Biochemist: The target is the putative septum site-determining protein MinD from Bacilli.

Target sequence: MGKAYVITSGKGGVGKTTSSANIGTALAMLGKKVCLMDLDIGLRNLDVVLGLDNRIMYDIVDVATGRAKLAQALVKDKRFDDLLYLLPAAQNTDKTALNEEQVVQIVNELKPDFDYVLIDCPAGIEQGFMNAIAGADSAIICNDARNFSCSGC

Starting nanobody, numbered sequentially along the chain: QVQLQESGGGVVGPGGSLRLACAFSGRTSSIYDVAWFRQTPGEERDFVAAINWSDGSTSYGDFVEGRFTITRDNAKNTVNLQMNFLKPEDTADYYCAANVYEGKYRYEDYWGQGTQVTVSS

Predicted starting complex, target first:
Amino acid sequence: MGKAYVITSGKGGVGKTTSSANIGTALAMLGKKVCLMDLDIGLRNLDVVLGLDNRIMYDIVDVATGRAKLAQALVKDKRFDDLLYLLPAAQNTDKTALNEEQVVQIVNELKPDFDYVLIDCPAGIEQGFMNAIAGADSAIICNDARNFSCSGC
Amino acid sequence: QVQLQESGGGVVGPGGSLRLACAFSGRTSSIYDVAWFRQTPGEERDFVAAINWSDGSTSYGDFVEGRFTITRDNAKNTVNLQMNFLKPEDTADYYCAANVYEGKYRYEDYWGQGTQVTVSS
Repeated sequence: MGKAYVITSGKGGVGKTTSSANIGTALAMLGKKVCLMDLDIGLRNLDVVLGLDNRIMYDIVDVATGRAKLAQALVKDKRFDDLLYLLPAAQNTDKTALNEEQVVQIVNELKPDFDYVLIDCPAGIEQGFMNAIAGADSAIICNDARNFSCSGC
Repeated sequence: QVQLQESGGGVVGPGGSLRLACAFSGRTSSIYDVAWFRQTPGEERDFVAAINWSDGSTSYGDFVEGRFTITRDNAKNTVNLQMNFLKPEDTADYYCAANVYEGKYRYEDYWGQGTQVTVSS
């Protein structure tokens, strides 16, 4: 079973999404199978950072509401063969479209197929952040581009 | 590989109708879902309608409100979007997309180039 980590910081856009992409790609380069979950409906998204934004048909809200199967929404980053996948955030959906139970269920469905599930969440304390924490086993807190810490282990 | 080509866009007055078509070529036997999206410049794509290739079940974006109908024609390898009672806010580029089964429980998305729909008085 894979492990789920929430990646967070004190402010949205303060290197968090770039750090999520960098950690995910680094783990894939080490031969680990990684899913990046984008829960951050903000100015910069994982799909844009990874260069996948123009090829997305289904997003995490589609999975949560049953419009798509999880496998249909996963976007492969072909640079890493079968090792790096993105579950993209909804762009035009109210932030309250997901609840904590839905996030937990999606994470549990991902864990058998991935070594790591990395959850990119909105900064601050709000429903999107609570959803991300609910799905995570541990947290990675981004304080500086070169410094990371782990908590909740 | 699957190739998608949209057609049927154009200019129409408010309350008018248009019929969009999405033609498929290539490895079409593995298509799972087909959907229509729309996008205005500087905005994110909006979901319009989807149809499951195998059972024909459909879904629609909330803003459609019964005005659009998605259908498929397996013999012609096409999916159509009948758009009725068009409003100025329906003005957008309309894209078709296909979610294609690649084997081993994996799927790939393929997109058309888009067709412009303009609703103006």

Structural biologist: All structures and binding effects here are computed from modelled interfaces, not measured.

Biochemist: If we put Asp33→Tyr/Tyr107→Asn into the binder, does it hold the target any differently?

Structural biologist: Yes, it is predicted to lose hold badly. In the starting design, Asp33 in CDR1 hydrogen-bonds to the target's Tyr58 and Gln72, while Tyr107 in CDR3 rests against its Ala71 and Gln72. The candidate has no reliable modelled placement, so either swap could be responsible.

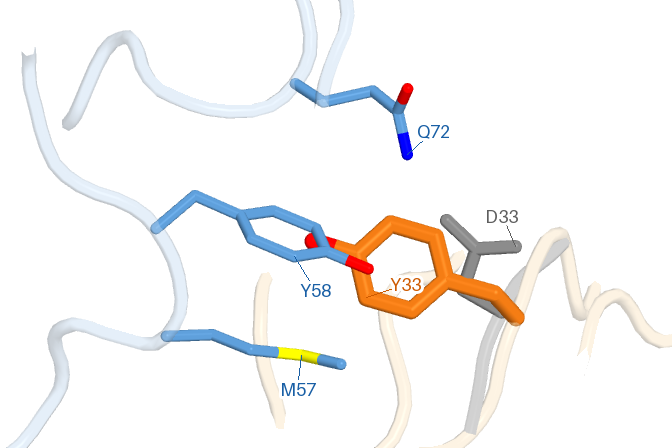
Asp33→Tyr overlaid on the earlier pose near target Met57, Tyr58 and Gln72, with the old side chain gray, the new one orange and target residues blue. Each close-up shows one of several predicted models, with close polar atoms joined by dashes; some don't hold up in repeat predictions, and the text doesn't count them.

Biochemist: Is Ser59→Pro/Glu108→Lys an upgrade over the baseline?

Structural biologist: No, it's a large predicted downgrade, with no dependable pose. Ser59 in CDR2 only grazes the target's Arg67, but Glu108 in CDR3 forms a salt bridge with its Lys78. Reversing that charge could cause repulsion, and proline could distort the backbone.

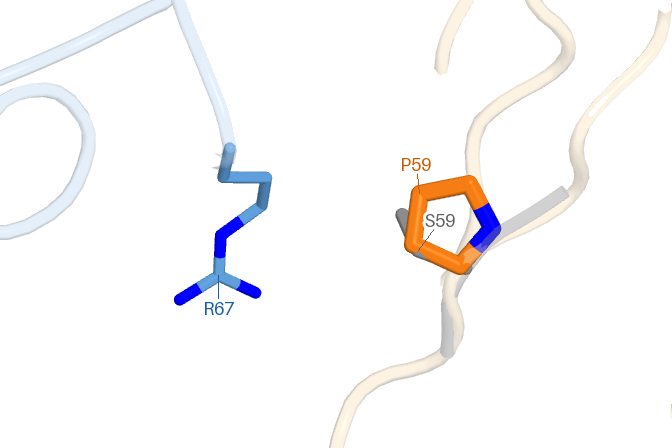
Ser59→Pro overlaid on the earlier pose beside target Arg67.

Biochemist: Is binding preserved, improved or reduced following Asn99→Gln?

Structural biologist: Improved, by prediction, so this becomes the baseline. Both amides at this CDR3 position lie against the target's Met57, Tyr58 and Gln72, and hydrogen-bond to Gln72's side chain and backbone. The unchanged contacts don't explain the gain, though glutamine's extra reach may ease the geometry.

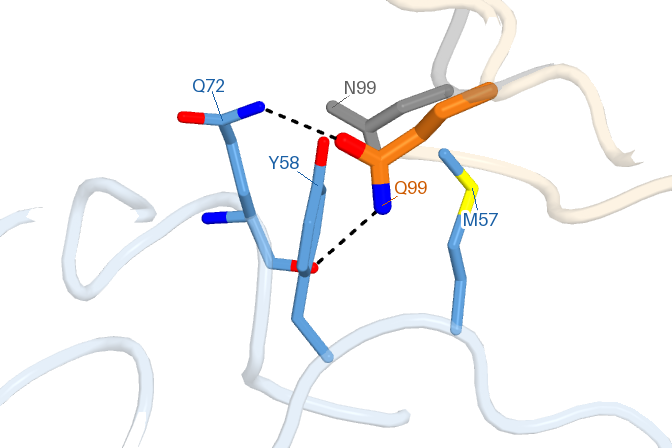
Asn99→Gln beside target Met57, Tyr58 and Gln72.

Biochemist: What consequence does Tyr107→Phe/Asp109→Leu have?

Structural biologist: Predicted binding becomes stronger, and both swaps carry forward. Phe107 keeps the ring contact with the target's Ala71 and Gln72. Nearby in CDR3, Leu109 gives up aspartate's hydrogen bond to the backbone of target Met57, but lies along Arg55, Ile56 and Met57. The binder also gains Ala35 packing on Met57 and a salt bridge from Glu108 to Arg55, while its Gln99 slips off Tyr58. That target loop may favor a hydrophobic partner, but this candidate can't separate the swaps.

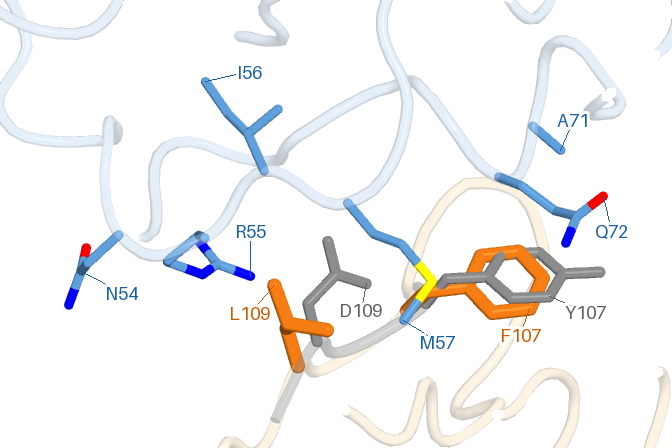
Tyr107→Phe/Asp109→Leu with target Asn54, Arg55, Ile56, Met57, Ala71 and Gln72.

Biochemist: Would Gly103→Asp/Tyr105→Trp, both in CDR3, count as affinity-maturing?

Structural biologist: No, predicted affinity stays about flat, and the baseline stands. Tyr105 sits among the target's Ala71, Leu74, Tyr85, Asp113 and Phe114, hydrogen-bonding to Asp113. Tryptophan keeps all that and also reaches Leu70 and Leu110. Gly103 has no stable contact, whereas Asp103 brings a negative charge near the target's Asp82. Repulsion may offset better packing, or neither may matter much.

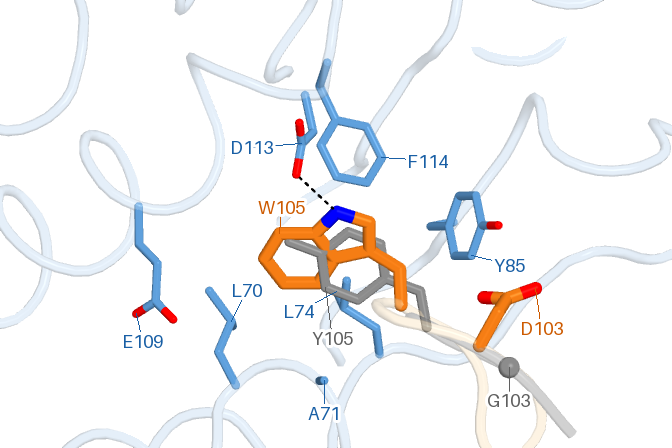
Gly103→Asp/Tyr105→Trp with target Leu70, Ala71, Leu74, Tyr85, Asp113 and Phe114.

Biochemist: With Tyr32→Trp/Asp33→Ile, does the binder hold on any differently?

Structural biologist: Yes, its predicted hold is far weaker, and no convincing pose emerges. In the baseline, Tyr32 hydrogen-bonds to the target's Lys69 and leans on Gln72. The swaps remove both its hydroxyl and the Asp33 carboxylate that bonds to Tyr58 and Gln72. I infer that this polar patch needs hydrogen-bonding partners in CDR1.

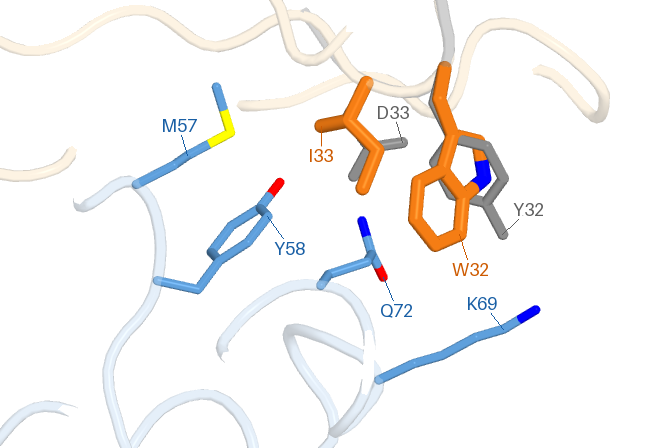
Tyr32→Trp/Asp33→Ile overlaid on the earlier pose near target Met57, Tyr58, Lys69 and Gln72.

Biochemist: Is Ser30→Gly/Tyr105→Trp/Arg106→Val an upgrade?

Structural biologist: Yes, it's a predicted upgrade and the new baseline. Position 30 in CDR1 has no lasting contact either way. Trp105 again extends to the target's Leu70 and Leu110, and the binder's Gln99 regains Tyr58. Arg106 puts a positive charge near the target's Lys76, whereas valine simply packs against it. Less repulsion and fuller packing are both plausible, but no swap is isolated.

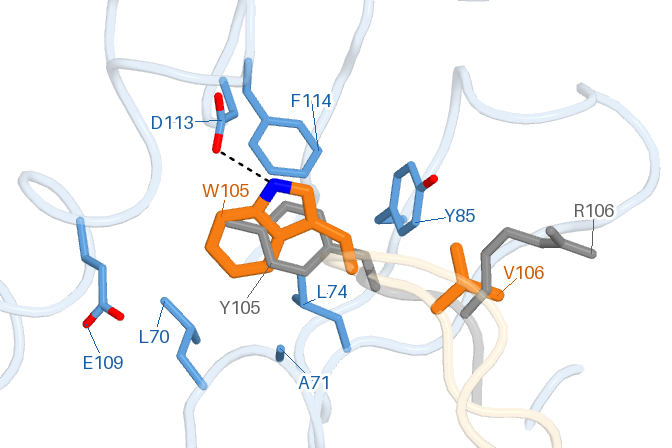
Tyr105→Trp/Arg106→Val with target Leu70, Ala71, Leu74, Tyr85, Asp113 and Phe114.

Biochemist: Does Gln99→His preserve, improve or reduce binding?

Structural biologist: It reduces predicted binding, so glutamine stays. Histidine still touches the target's Met57 and Tyr58 and bonds to the Gln72 side chain, but loses the bond to Gln72's backbone. The binder's Tyr32 and Arg45 also lose hydrogen bonds, to Lys69 and Asn54 respectively. A rigid ring probably can't reproduce an amide's bonding geometry here.

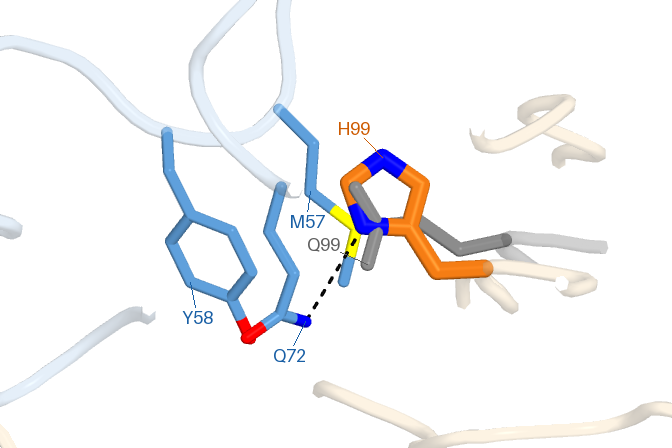
Gln99→His beside target Met57, Tyr58 and Gln72.

Biochemist: What does Asp33→Leu/Gln99→Ala/Phe107→Tyr do to binding?

Structural biologist: Predicted binding becomes much weaker, and the binder can't be placed with confidence. All three original residues meet the target's Gln72, and neither leucine nor alanine can replace the side-chain hydrogen bonds of Asp33 and Gln99. Losing those is a likely cause, though the swaps come together.

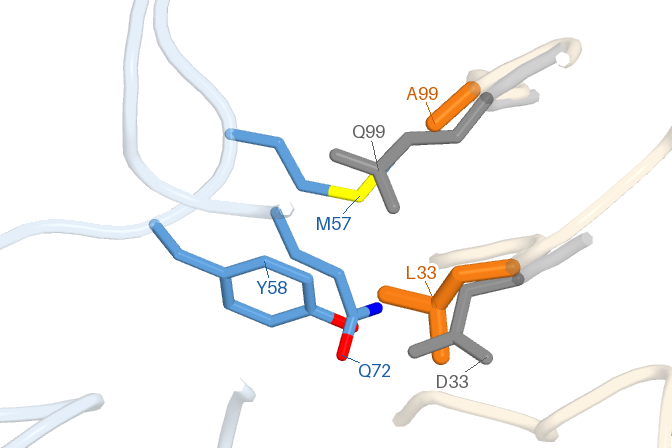
Asp33→Leu/Gln99→Ala overlaid on the earlier pose near target Met57, Tyr58 and Gln72.

Biochemist: Would Phe107→Ser mature affinity?

Structural biologist: No, it sharply erodes predicted affinity. Phenylalanine covers Ala71 and Gln72 on a target helix, while serine only brushes them and Arg55. The binder's Tyr32 also loses its bond to Lys69, and Gln99 its contact with Tyr58. The ring seems to supply packing and brace neighboring contacts.

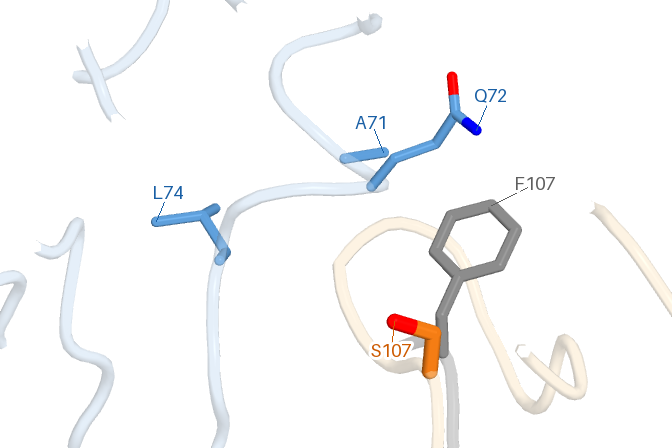
Phe107→Ser near target Ala71, Gln72 and Leu74.

Biochemist: If we swap in Phe107→Tyr alone, does the hold change?

Structural biologist: Not really; it is predicted to be about the same, and we keep phenylalanine. Either ring rests on the target's Ala71 and Gln72, so the hydroxyl appears unimportant. That suggests Asp109→Leu drove the earlier paired gain, and that the losses with Asp33→Leu and Gln99→Ala weren't due to the accompanying tyrosine.

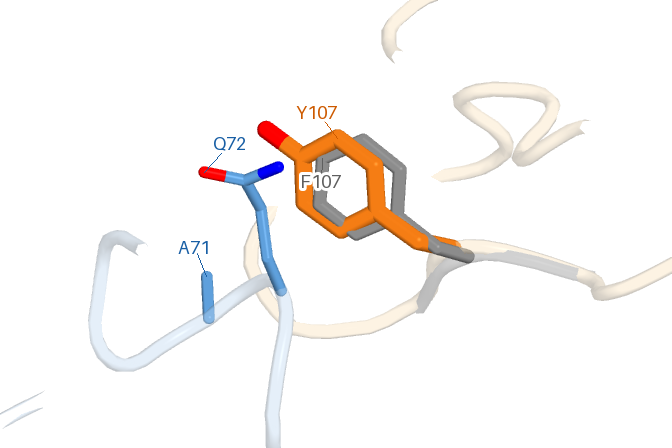
Phe107→Tyr beside target Ala71 and Gln72.

Biochemist: Is Tyr32→Gln/Trp105→Leu an upgrade over the baseline?

Structural biologist: No, it's a steep predicted downgrade. Gln32 loses tyrosine's bond to the target's Lys69 and hardly reaches Gln72. Leu105 retains only Ala71 and Tyr85 from tryptophan's broad contact patch and can't hydrogen-bond to Asp113. The binder's Lys104 loses its salt bridge to Asp113 too. Both replacements look too small, though their shares of the loss are unknown.

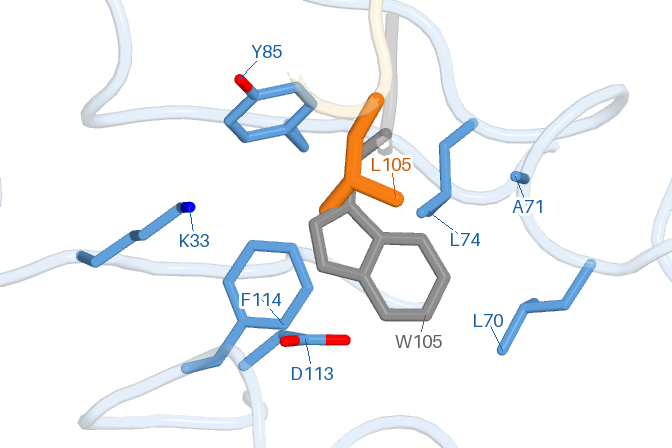
Trp105→Leu among target Lys33, Leu70, Ala71, Leu74, Tyr85, Asp113 and Phe114.

Biochemist: Is binding preserved, improved or reduced after Leu109→Gly?

Structural biologist: Reduced, in the prediction, so leucine stays. Glycine keeps no consistent hold on the target's Arg55, Ile56 or Met57. The binder's Ala35 leaves Met57, and framework residues Arg45 and Trp111 lose their hydrogen bonds to Asn54. New framework contacts with the target's Asn92 and Thr93 apparently don't compensate. This supports a need for hydrophobic bulk at binder position 109.

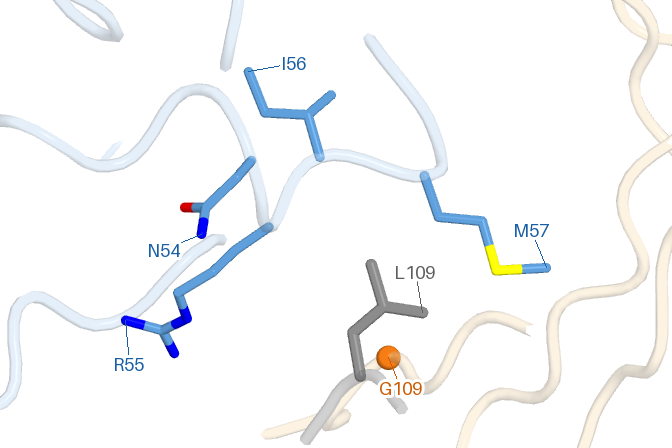
Leu109→Gly beside target Asn54, Arg55, Ile56 and Met57.

Biochemist: What consequence does Tyr32→Trp/Phe107→Trp have?

Structural biologist: Binding is expected to become far weaker. Trp107 still lies on the target's Ala71 and Gln72, but Trp32 only skims Lys69 and Gln72, without tyrosine's hydrogen bond. The binder's Ala35 and Gln99 come away from Met57 and Tyr58, respectively. The lost bond could be responsible, or the larger rings could be displacing the binder.

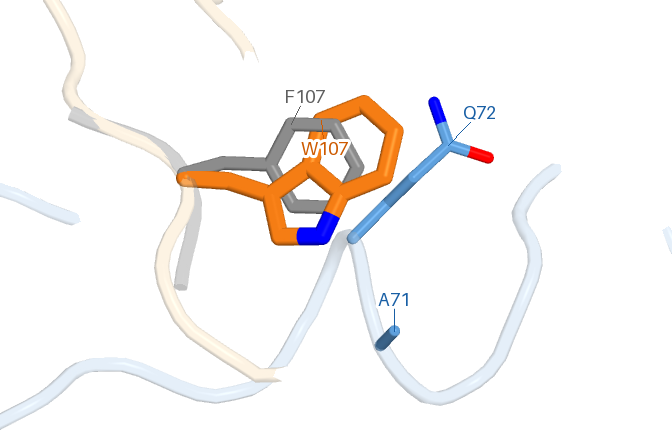
Phe107→Trp beside target Ala71 and Gln72.

Biochemist: Would Trp105→Glu/Phe107→Trp be an affinity-maturing change?

Structural biologist: No, predicted affinity falls a long way. Glu105 forms a salt bridge with the target's Lys33 and a hydrogen bond to Tyr85, but gives up tryptophan's hydrophobic packing and its bond to Asp113. Trp107 stays against Gln72 and picks up backbone-mediated hydrogen bonds with Arg55 and Ala71, while the binder's Gln99 loses its packing on Tyr58 and Gln72. The new polar contacts seem a poor trade for the lost packing, although either swap may contribute.

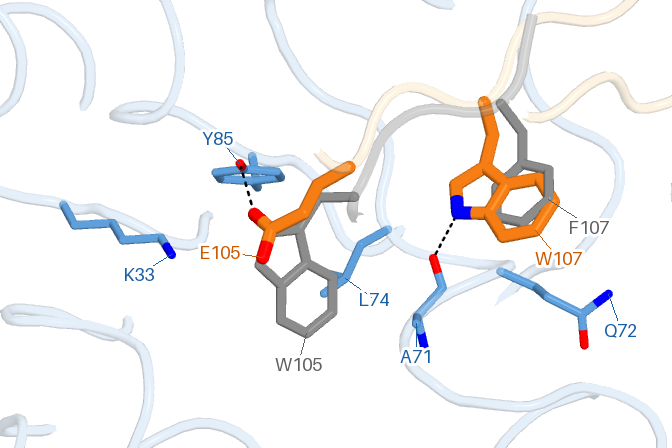
Trp105→Glu/Phe107→Trp, with the old binder overlaid on the new pose, near target Lys33, Ala71, Gln72, Leu74 and Tyr85.

Biochemist: Which design comes out best overall?

Structural biologist: The one carrying Ser30→Gly/Asn99→Gln/Tyr105→Trp/Arg106→Val/Tyr107→Phe/Asp109→Leu. It has a confidently modelled interface and is predicted to bind far better than the starting design.

Its sequence: QVQLQESGGGVVGPGGSLRLACAFSGRTSGIYDVAWFRQTPGEERDFVAAINWSDGSTSYGDFVEGRFTITRDNAKNTVNLQMNFLKPEDTADYYCAAQVYEGKWVFELYWGQGTQVTVSS

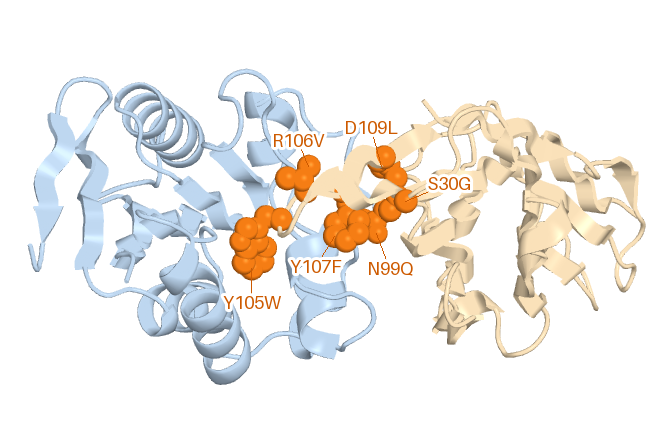
The whole final complex, with the target pale blue, the binder pale orange and side chains that differ from the start as orange spheres.

Biochemist: So what does this target want from a binder?

Structural biologist: The predictions favor polar partners for the target's Gln72, with packing on either side, mostly from CDR3. At binder position 99, glutamine does better than asparagine or histidine. Tyr32 and Asp33 complete that network and also bond to the target's Lys69 and Tyr58, respectively. Every candidate changing either fares much worse, though neither is changed alone.

For packing, they favor phenylalanine or tyrosine at binder position 107, over the target's Ala71 and Gln72, and leucine at 109, along its Arg55 to Met57. Position 105 suits a large aromatic that can donate a hydrogen bond, as tryptophan does to the target's Asp113 while lying among Leu70, Leu74, Tyr85, Leu110 and Phe114.

On charge, the best model pairs the binder's Glu108 with Arg55 and Lys78, pairs its Lys104 with Asp113, and puts neutral Val106 beside Lys76. The predictions argue against shrinking positions 107 or 109 and, less directly, against stripping CDR1's hydrogen bonds, losing the ring at 105, enlarging 107 to tryptophan or placing like charges together.